Q: The target is a DUF5675 domain-containing protein from Bacteroidota.

Target sequence: MKTLHIAVLITNLFFISSHSQNAFELTIQRQLSSKVCTMGYLVADGEVLCYTLELPWADNLNNISCVPAGRYAGILRYDKSDKWRIQLENVPNRTGVQIHIGNYTSEIKGCVLVGKEAQIEHCSVQNSSQAYLKIKKAFYGSDTPSSTPNKPIFVTFK

Starting binder: MADRDRERDRDEKEEYEKLIDRRLDEDIVTVDDKESLKEELKRMQKNFKELEELNQRRRRRRRRRR

Here is the predicted structure of the unmutated complex.
Amino acid sequence: MKTLHIAVLITNLFFISSHSQNAFELTIQRQLSSKVCTMGYLVADGEVLCYTLELPWADNLNNISCVPAGRYAGILRYDKSDKWRIQLENVPNRTGVQIHIGNYTSEIKGCVLVGKEAQIEHCSVQNSSQAYLKIKKAFYGSDTPSSTPNKPIFVTFK
Amino acid sequence: MADRDRERDRDEKEEYEKLIDRRLDEDIVTVDDKESLKEELKRMQKNFKELEELNQRRRRRRRRRR
């Protein structure tokens, strides 16, 4: 038997092991529900990174409600001026639900906003760009990534 | 010396995880008026600040490793 067959077997094992097994897991832990907002924390790698801000729960009504609790797969989107963001997949009866920059619930129809600060006088967030960058850094593992990690994304709402 | 540092790091990691578990395992709080909303927002801010301060202490200690 030729040494080449052993190398092919090793190559096949590398293909199998190169499939992503380490998902990027985000948890949105909802803490506060009111008629004007839903606020919580965003957790990655066992660390609370920032606040989250969503619409009130309103029976998953399109454009009115935050999304149902549960675990959703996410995909990266690059197709707008703020190019990096996470879009949820398979949200019941919803489309285009994303995690993105913003401050007020009036800016969203079901998306999740993030911020490094929460405002007491209004249910809103601030320093949204800083929170957004922390999430991006957690995904890439770097401020200056050279490539996009090949790992699945999951977002869990609790 | 290194064993004591490793044990202290483990203890601080457990302290952070216990705090995050306590904050994150609580049921969602539903509020019906503006004053209750403000009170709950203040509580969330206090919890977030505590978690950030603990995490910053862990990071500073890692940078100073001897």
């Amino acid at each position: 038997m030729k040494t080449l067959h052993i190398a092919v077997l090793i190559t096949n094992l590398f293909f199998i092991s190169s499939h992503s097994q380490n998902a990027f897991e985000l948890t949105i832990q909802r803490q506060l529900s009111s008629k004007v907002c839903t606020m919580g924390y965003l957790v990655a790698d066992g660390e609370v990174l920032c606040y989250t801000l969503e619409l009130p729960w309103a029976d998953n009504l399109n454009n009115i409600s935050c999304v149902p609790a549960g675990r959703y797969a996410g995909i990266l989107r690059y197709d707008k001026s703020d190019k990096w963001r996470i879009q949820l997949e398979n949200v019941p009866n919803r489309t285009g639900v994303q995690i993105h920059i913003g401050n007020y619930t009036s800016e969203i129809k079901g998306c999740v906003l993030v911020g490094k600060e929460a405002q007491i006088e209004h249910c809103s967030v601030q320093n949204s760009s800083q929170a957004y960058l922390k999430i991006k850094k957690a995904f890439y593992g770097s401020d200056t990534p050279s490539s996009t990690p090949n790992k699945p994304i999951f977002v869990t709402f609790k | 010396m290194a064993d004591r540092d490793r044990e202290r790091d483990r203890d601080e990691k457990e302290e952070y995880e216990k705090l995050i578990d306590r904050r994150l395992d609580e049921d969602i709080v539903t509020v019906d008026d503006k004053e209750s909303l403000k009170e709950e927002l203040k509580r969330m801010q206090k919890n977030f600040k505590e978690l950030e301060e603990l995490n910053q202490r862990r990071r500073r200690r890692r940078r100073r490793r001897r």

A: Every structure and binding effect discussed here comes from computation, not measurement.

Q: With the starting binder as the reference, what does L24F + T30S + K42W + F48Y do?

A: It scores far below the reference and cannot be placed reliably on the target. In the reference, binder L24 meets target Q29, T30 grazes target S33, and K42 lies against target I120. Binder F48, in the second helix, nestles among target Y41, V48, L49, C50 and Y51. Added bulk or a hydroxyl may fit poorly, but no single swap can be blamed.

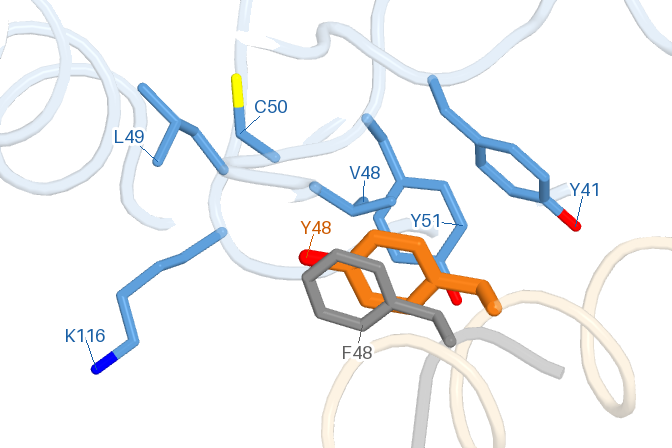
Binder F48Y beside target Y41, V48, C50 and Y51, with the old side chain gray, the new one orange and target residues blue. Dashes in these pictures mark polar contacts in a single prediction; the text goes by what most predictions agree on, which may be fewer bonds.

Q: What about I20L + D25S, in the first helix?

A: Predicted binding is improved, and this becomes the reference. Binder I20 rests against target E47 and V48, whereas leucine only brushes that area. Position 25 has no lasting target contact either way. A few contacts from the second helix also disappear, so the interface does not explain the gain.

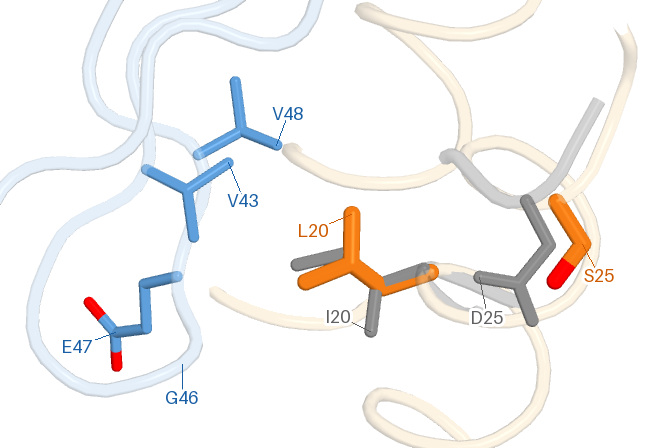
Binder I20L + D25S, with target V43, G46, E47 and V48.

Q: How does V31E + E40R + N47D + N55Q fare?

A: It is expected to be a much weaker binder. Position 31, on the binder's short strand, keeps its backbone hydrogen bond to target S33 but loses side-chain contact with target L32 and S34. Binder L41 also leaves target L32 and C123. A charge may disturb this nonpolar cluster, despite a new hydrogen bond from binder R40 to the backbone of target Q31.

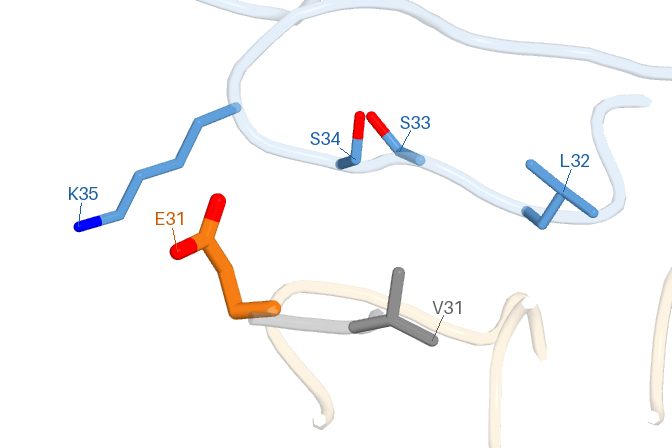
Binder V31E, with target L32, S33 and S34.

Q: And D27P + D32E + N47T + N55Q?

A: This candidate scores above the reference and replaces it. Binder loop positions 27 and 32 stay clear of the target, T47 skims target Y41, and Q55 keeps asparagine's hydrogen bond to target E47. Binder L20 and L51 now settle against target V48, although binder R59 approaches the like-charged target K134. Proline might stiffen the loop, but the swaps cannot be credited separately.

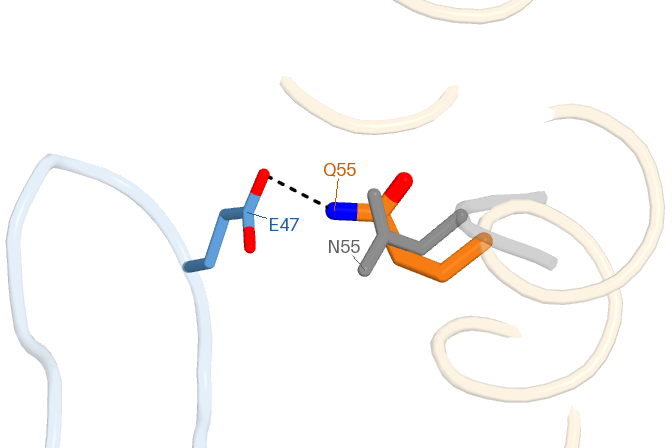
Binder N55Q, with target E47.

Q: What happens with R23Q + I28W?

A: Predicted binding is sharply reduced. Binder I28, in the loop before the strand, lies along target R30, Q31, L32 and S33, while tryptophan reaches only R30 and Q31. The large ring probably fits this stretch poorly, and a new hydrogen bond from binder Q23 to target Q31 does not rescue the candidate.

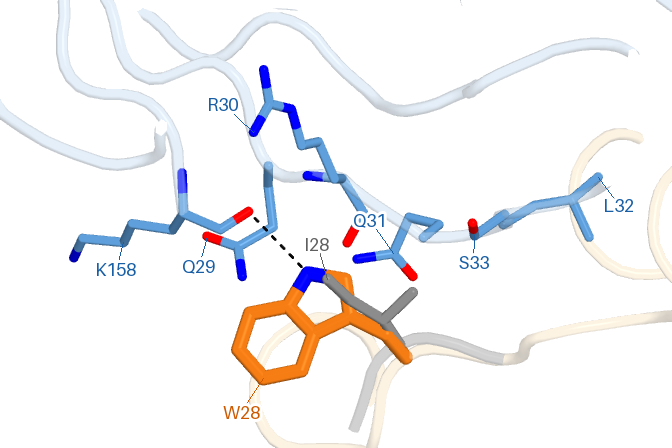
Binder I28W, with target R30, Q31, L32 and S33.

Q: Where does S36D + M44F, in the second helix, come out?

A: Far below the reference by the score. Binder position 36 has no sustained target contact. Binder M44 fits among target Q31, L32, M39, G40 and Y41; phenylalanine trades L32 for target Y51, while binder L41 loses target M39 and C123. A rigid ring may displace neighbours that flexible methionine accommodates.

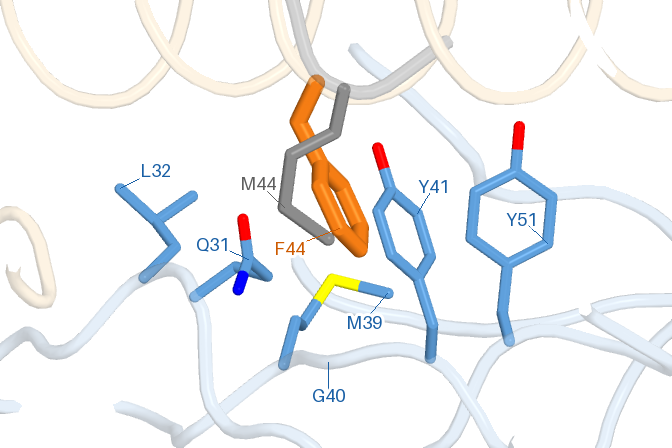
Binder M44F, with target Q31, L32, M39, Y41 and Y51.

Q: What is the effect of T30D + L37Q?

A: Predicted binding is essentially unchanged, so the reference stays. Binder position 30 just grazes target S33 either way. Early in the second helix, Q37 exchanges leucine's contact with target L32 for a hydrogen bond to target S34, and binder M44 also loses L32. The polar gain may offset the lost packing.

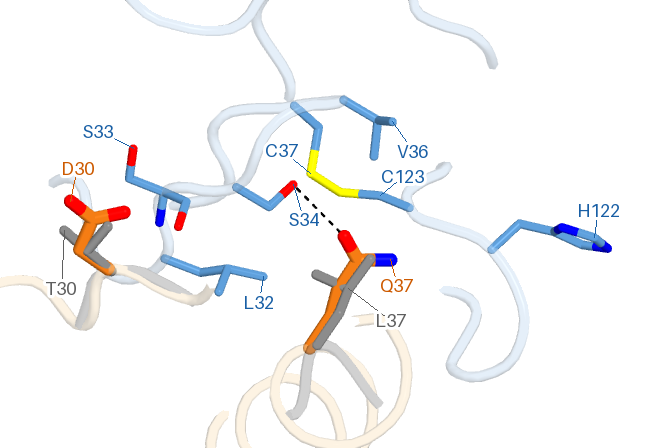
Binder L37Q + T30D, with target L32, S33 and S34.

Q: How about L20E + V31I + M44R + Q45Y?

A: It is far inferior by the score, with no dependable binding arrangement. Charges replace binder L20, which covers target V48, and the well-enclosed M44. Tyrosine also removes the amide of binder Q45, which hydrogen-bonds to the backbone of target A118. Burying charge is a plausible cost, though the other swaps may contribute.

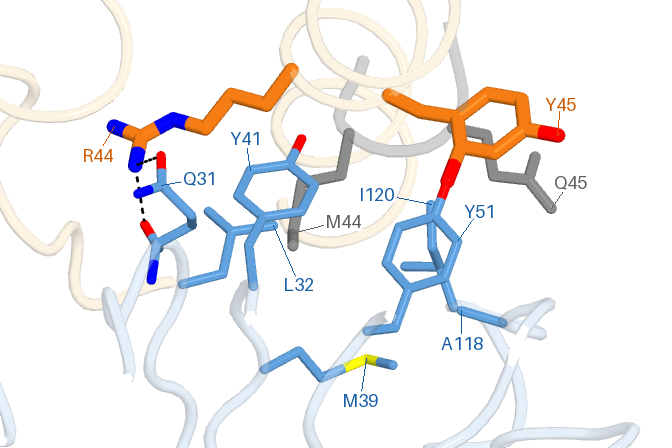
Binder M44R + Q45Y, with target M39, Y41, A118 and I120.

Q: What does T30D + R60E give?

A: It scores level with the reference and is not kept. Binder D30 now hydrogen-bonds to target S33, while binder L41 loses target C123. Position 60, late in the second helix, makes no lasting target contact, which may be why reversing its charge is tolerated.

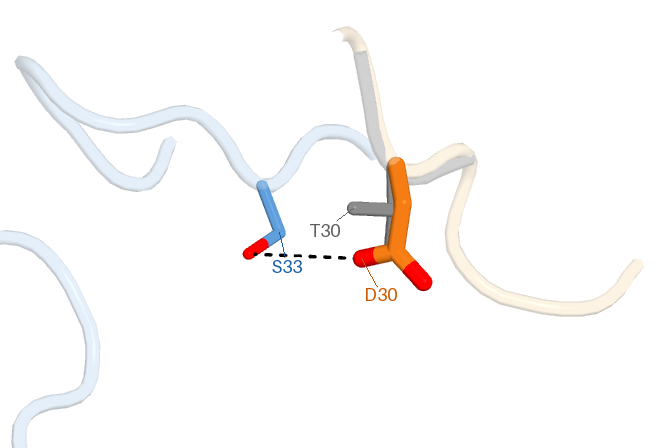
Binder T30D, with target S33.

Q: And L24N + I28Y + V31L + M44Y?

A: Predicted binding is greatly reduced, and the complex is too uncertain to read new contacts from. Binder I28, V31 and M44 all touch target L32 in the reference, so enlarging them together may crowd it. Asparagine also replaces the leucine lying against target Q29.

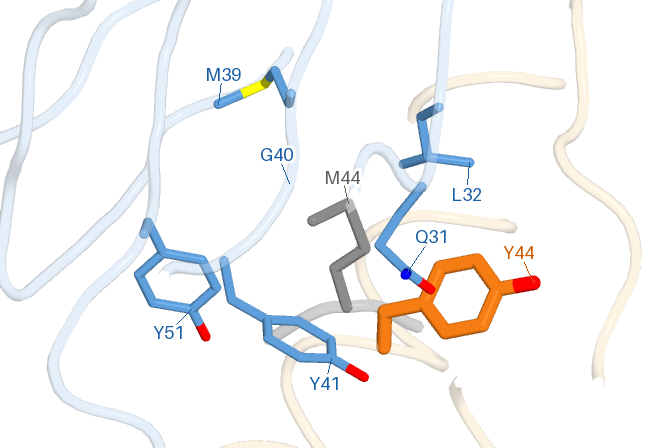
Binder M44Y, with target Q31, L32, M39 and Y41.

Q: How does F48V + E52S compare?

A: It is expected to be a weaker binder. Valine at binder position 48 still touches target Y41 and Y51 but no longer reaches target V48 or C50. One helical turn along, serine gives up binder E52's salt bridges to target K116 and K134. Either the reduced nonpolar coverage or the lost charge pairing could account for the drop.

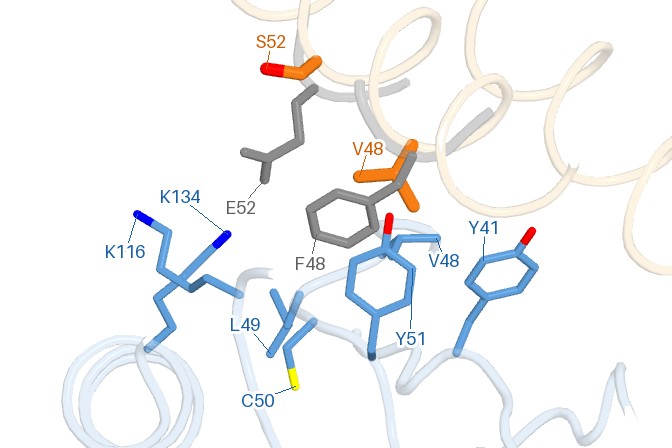
Binder F48V + E52S, with target Y41, V48, C50, Y51, K116 and K134.

Q: What comes of L20I + L24F + T30I + E40D?

A: The candidate scores below the reference. Binder F24 spreads from target Q29 onto Q31, Y41, V43 and V48, and binder I20 keeps target V48. However, the shorter binder D40 hardly reaches target L32, and binder V31 loses target S34. A broader footprint for one residue does not guarantee a better predicted interface.

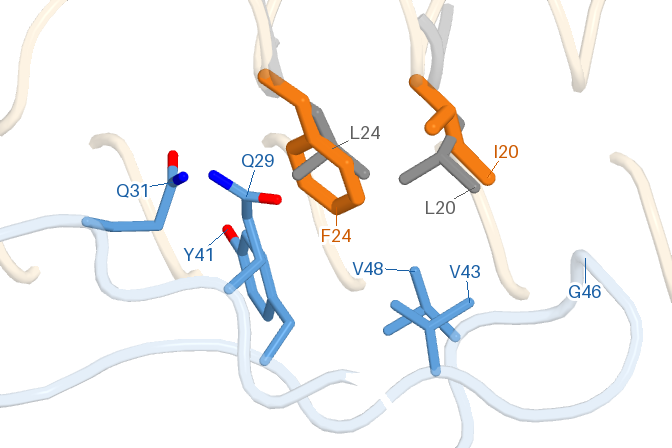
Binder L24F + L20I, with target Q29, Q31, Y41, V43 and V48.

Q: What about L20I + V31F?

A: It is far inferior by the score. Binder I20 again holds target V48. Binder F31 retains target L32 and the backbone bond to target S33 but loses S34, and binder L41 leaves target C123. Since L20I also appears in the previous, milder loss, suspicion falls on the ring, which may be too bulky for this strand position.

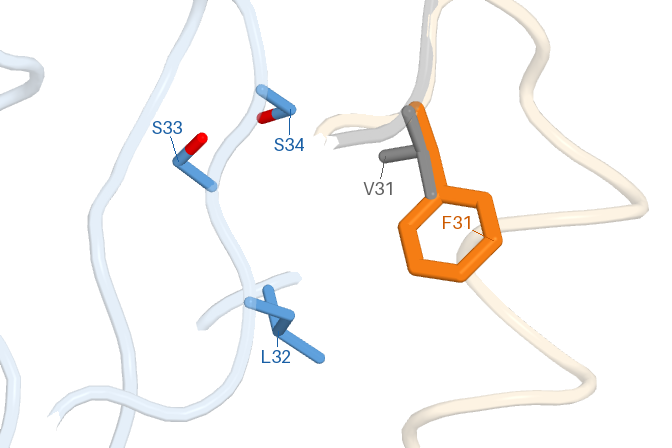
Binder V31F, with target L32, S33 and S34.

Q: How does Y16K + Q55M do?

A: It is expected to bind much more weakly. Binder Y16, in the first helix, leans on target E47 and hydrogen-bonds to the backbone of target V48. Lysine does neither, even though its charge complements E47. Binder M55 touches E47 but loses glutamine's hydrogen bond, so both helices appear to lose a polar anchor here.

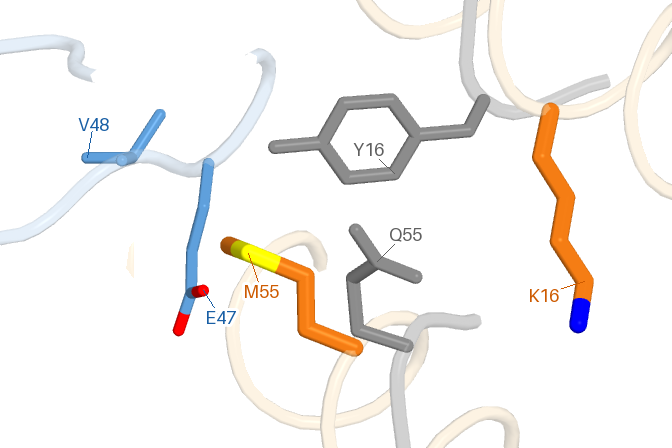
Binder Y16K + Q55M, with target E47 and V48 and the old binder laid onto the new pose.

Q: And I28V + E40M + L41Y + F48W?

A: Predicted binding is heavily reduced. Binder V28, M40 and W48 keep their predecessors' partners. Tyrosine at binder position 41, however, abandons target L32, M39 and C123 and hydrogen-bonds to the backbone of target A118, while binder K38 and K42 lose target I120. The larger rings may unseat the second helix.

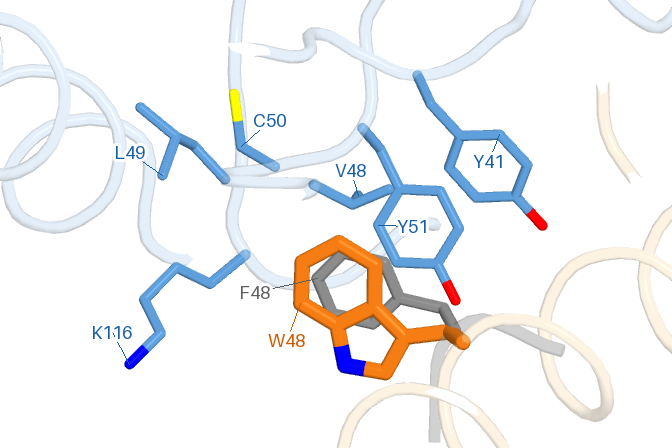
Binder F48W, with target Y41, V48, L49, C50 and Y51.

Q: What does V29I + Q55E do?

A: It scores about the same, and the reference stands. Binder position 29 bonds to target Q31 and S33 through its backbone, which isoleucine preserves. Binder E55 replaces a hydrogen bond to target E47 with a like-charge approach, at no evident net cost. That hints that Y16K matters more than Q55M in their shared loss.

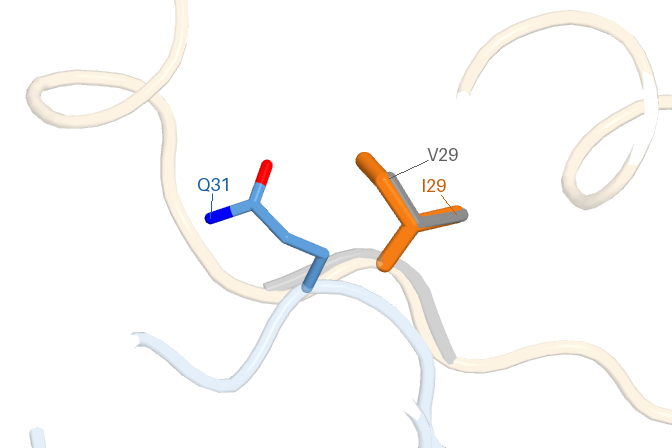
Binder V29I, with target Q31.

Q: What happens with L37D + E40I + M44A + F48L?

A: It falls far below the reference in score and finds no trustworthy placement. These swaps run along the second helix's binding face, putting a charge beside target L32 and shrinking both binder residues that flank target Y41. Too little nonpolar surface may remain to seat the helix.

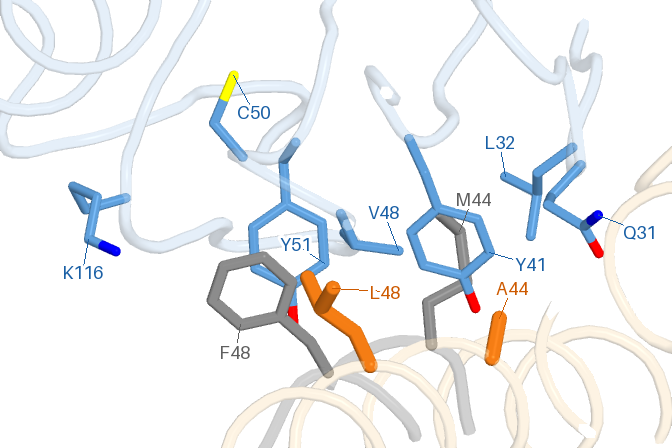
Binder M44A + F48L, with target L32, Y41, V48 and Y51.

Q: And M44E + L51V?

A: Predicted binding is much reduced, and the binder's position is again uncertain. Glutamate would bring a charge into methionine's largely nonpolar site by target L32, M39 and Y41. Valine shortens the binder side chain that reaches target V48, and is less suited to a helix. Either could contribute.

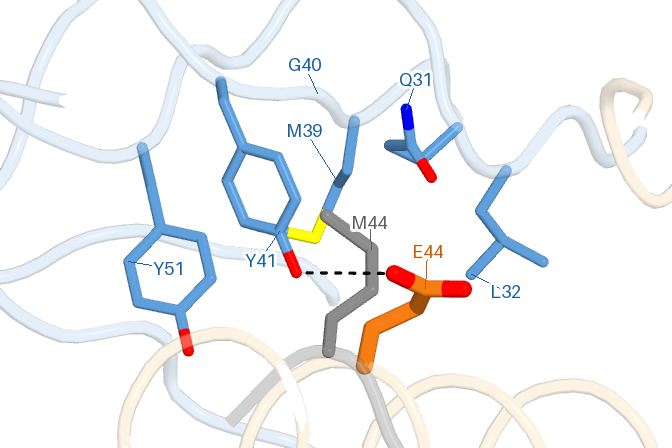
Binder M44E, with target L32, M39, G40 and Y41.

Q: Which design is best overall?

A: The one carrying I20L + D25S and D27P + D32E + N47T + N55Q. It scores above the start, and its interface is predicted with confidence.

Its sequence: MADRDRERDRDEKEEYEKLLDRRLSEPIVTVEDKESLKEELKRMQKTFKELEELQQRRRRRRRRRR

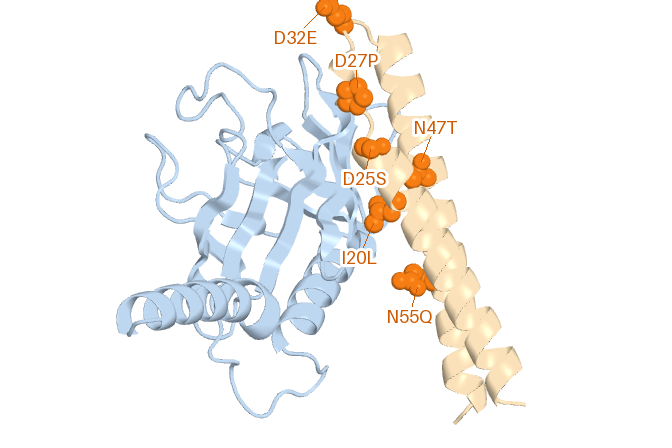
The final complex, with the target pale blue, the binder pale orange and side chains that differ from the start as orange spheres.

Q: What does this target want from a binder?

A: The predictions favor a short strand whose backbone, at binder positions 29 and 31, pairs with target Q31 and S33, with compact, branched I28 and V31 against target L32. They also favor a nonpolar face on the second helix: binder L41 by target M39, I120 and C123, flexible M44 by target L32 and Y41, and aromatic F48 across target Y41, V48, C50 and Y51.

Around that core, the best design has binder Y16 and Q45 hydrogen-bonding to the target backbone, L20 and L51 covering target V48, and K38 and E52 pairing with opposite charges on the target. Binder positions 30, 37, 55 and 60 appear more forgiving, as does the side chain at 29.

The predictions argue against bulky rings at binder positions 28, 31, 41 and 44, charges at 31 or 44, and replacing Y16 or F48. Each of those swaps comes with others, so the individual lessons remain inferences. The predicted gains come from changes at the margins that leave the core residues in place.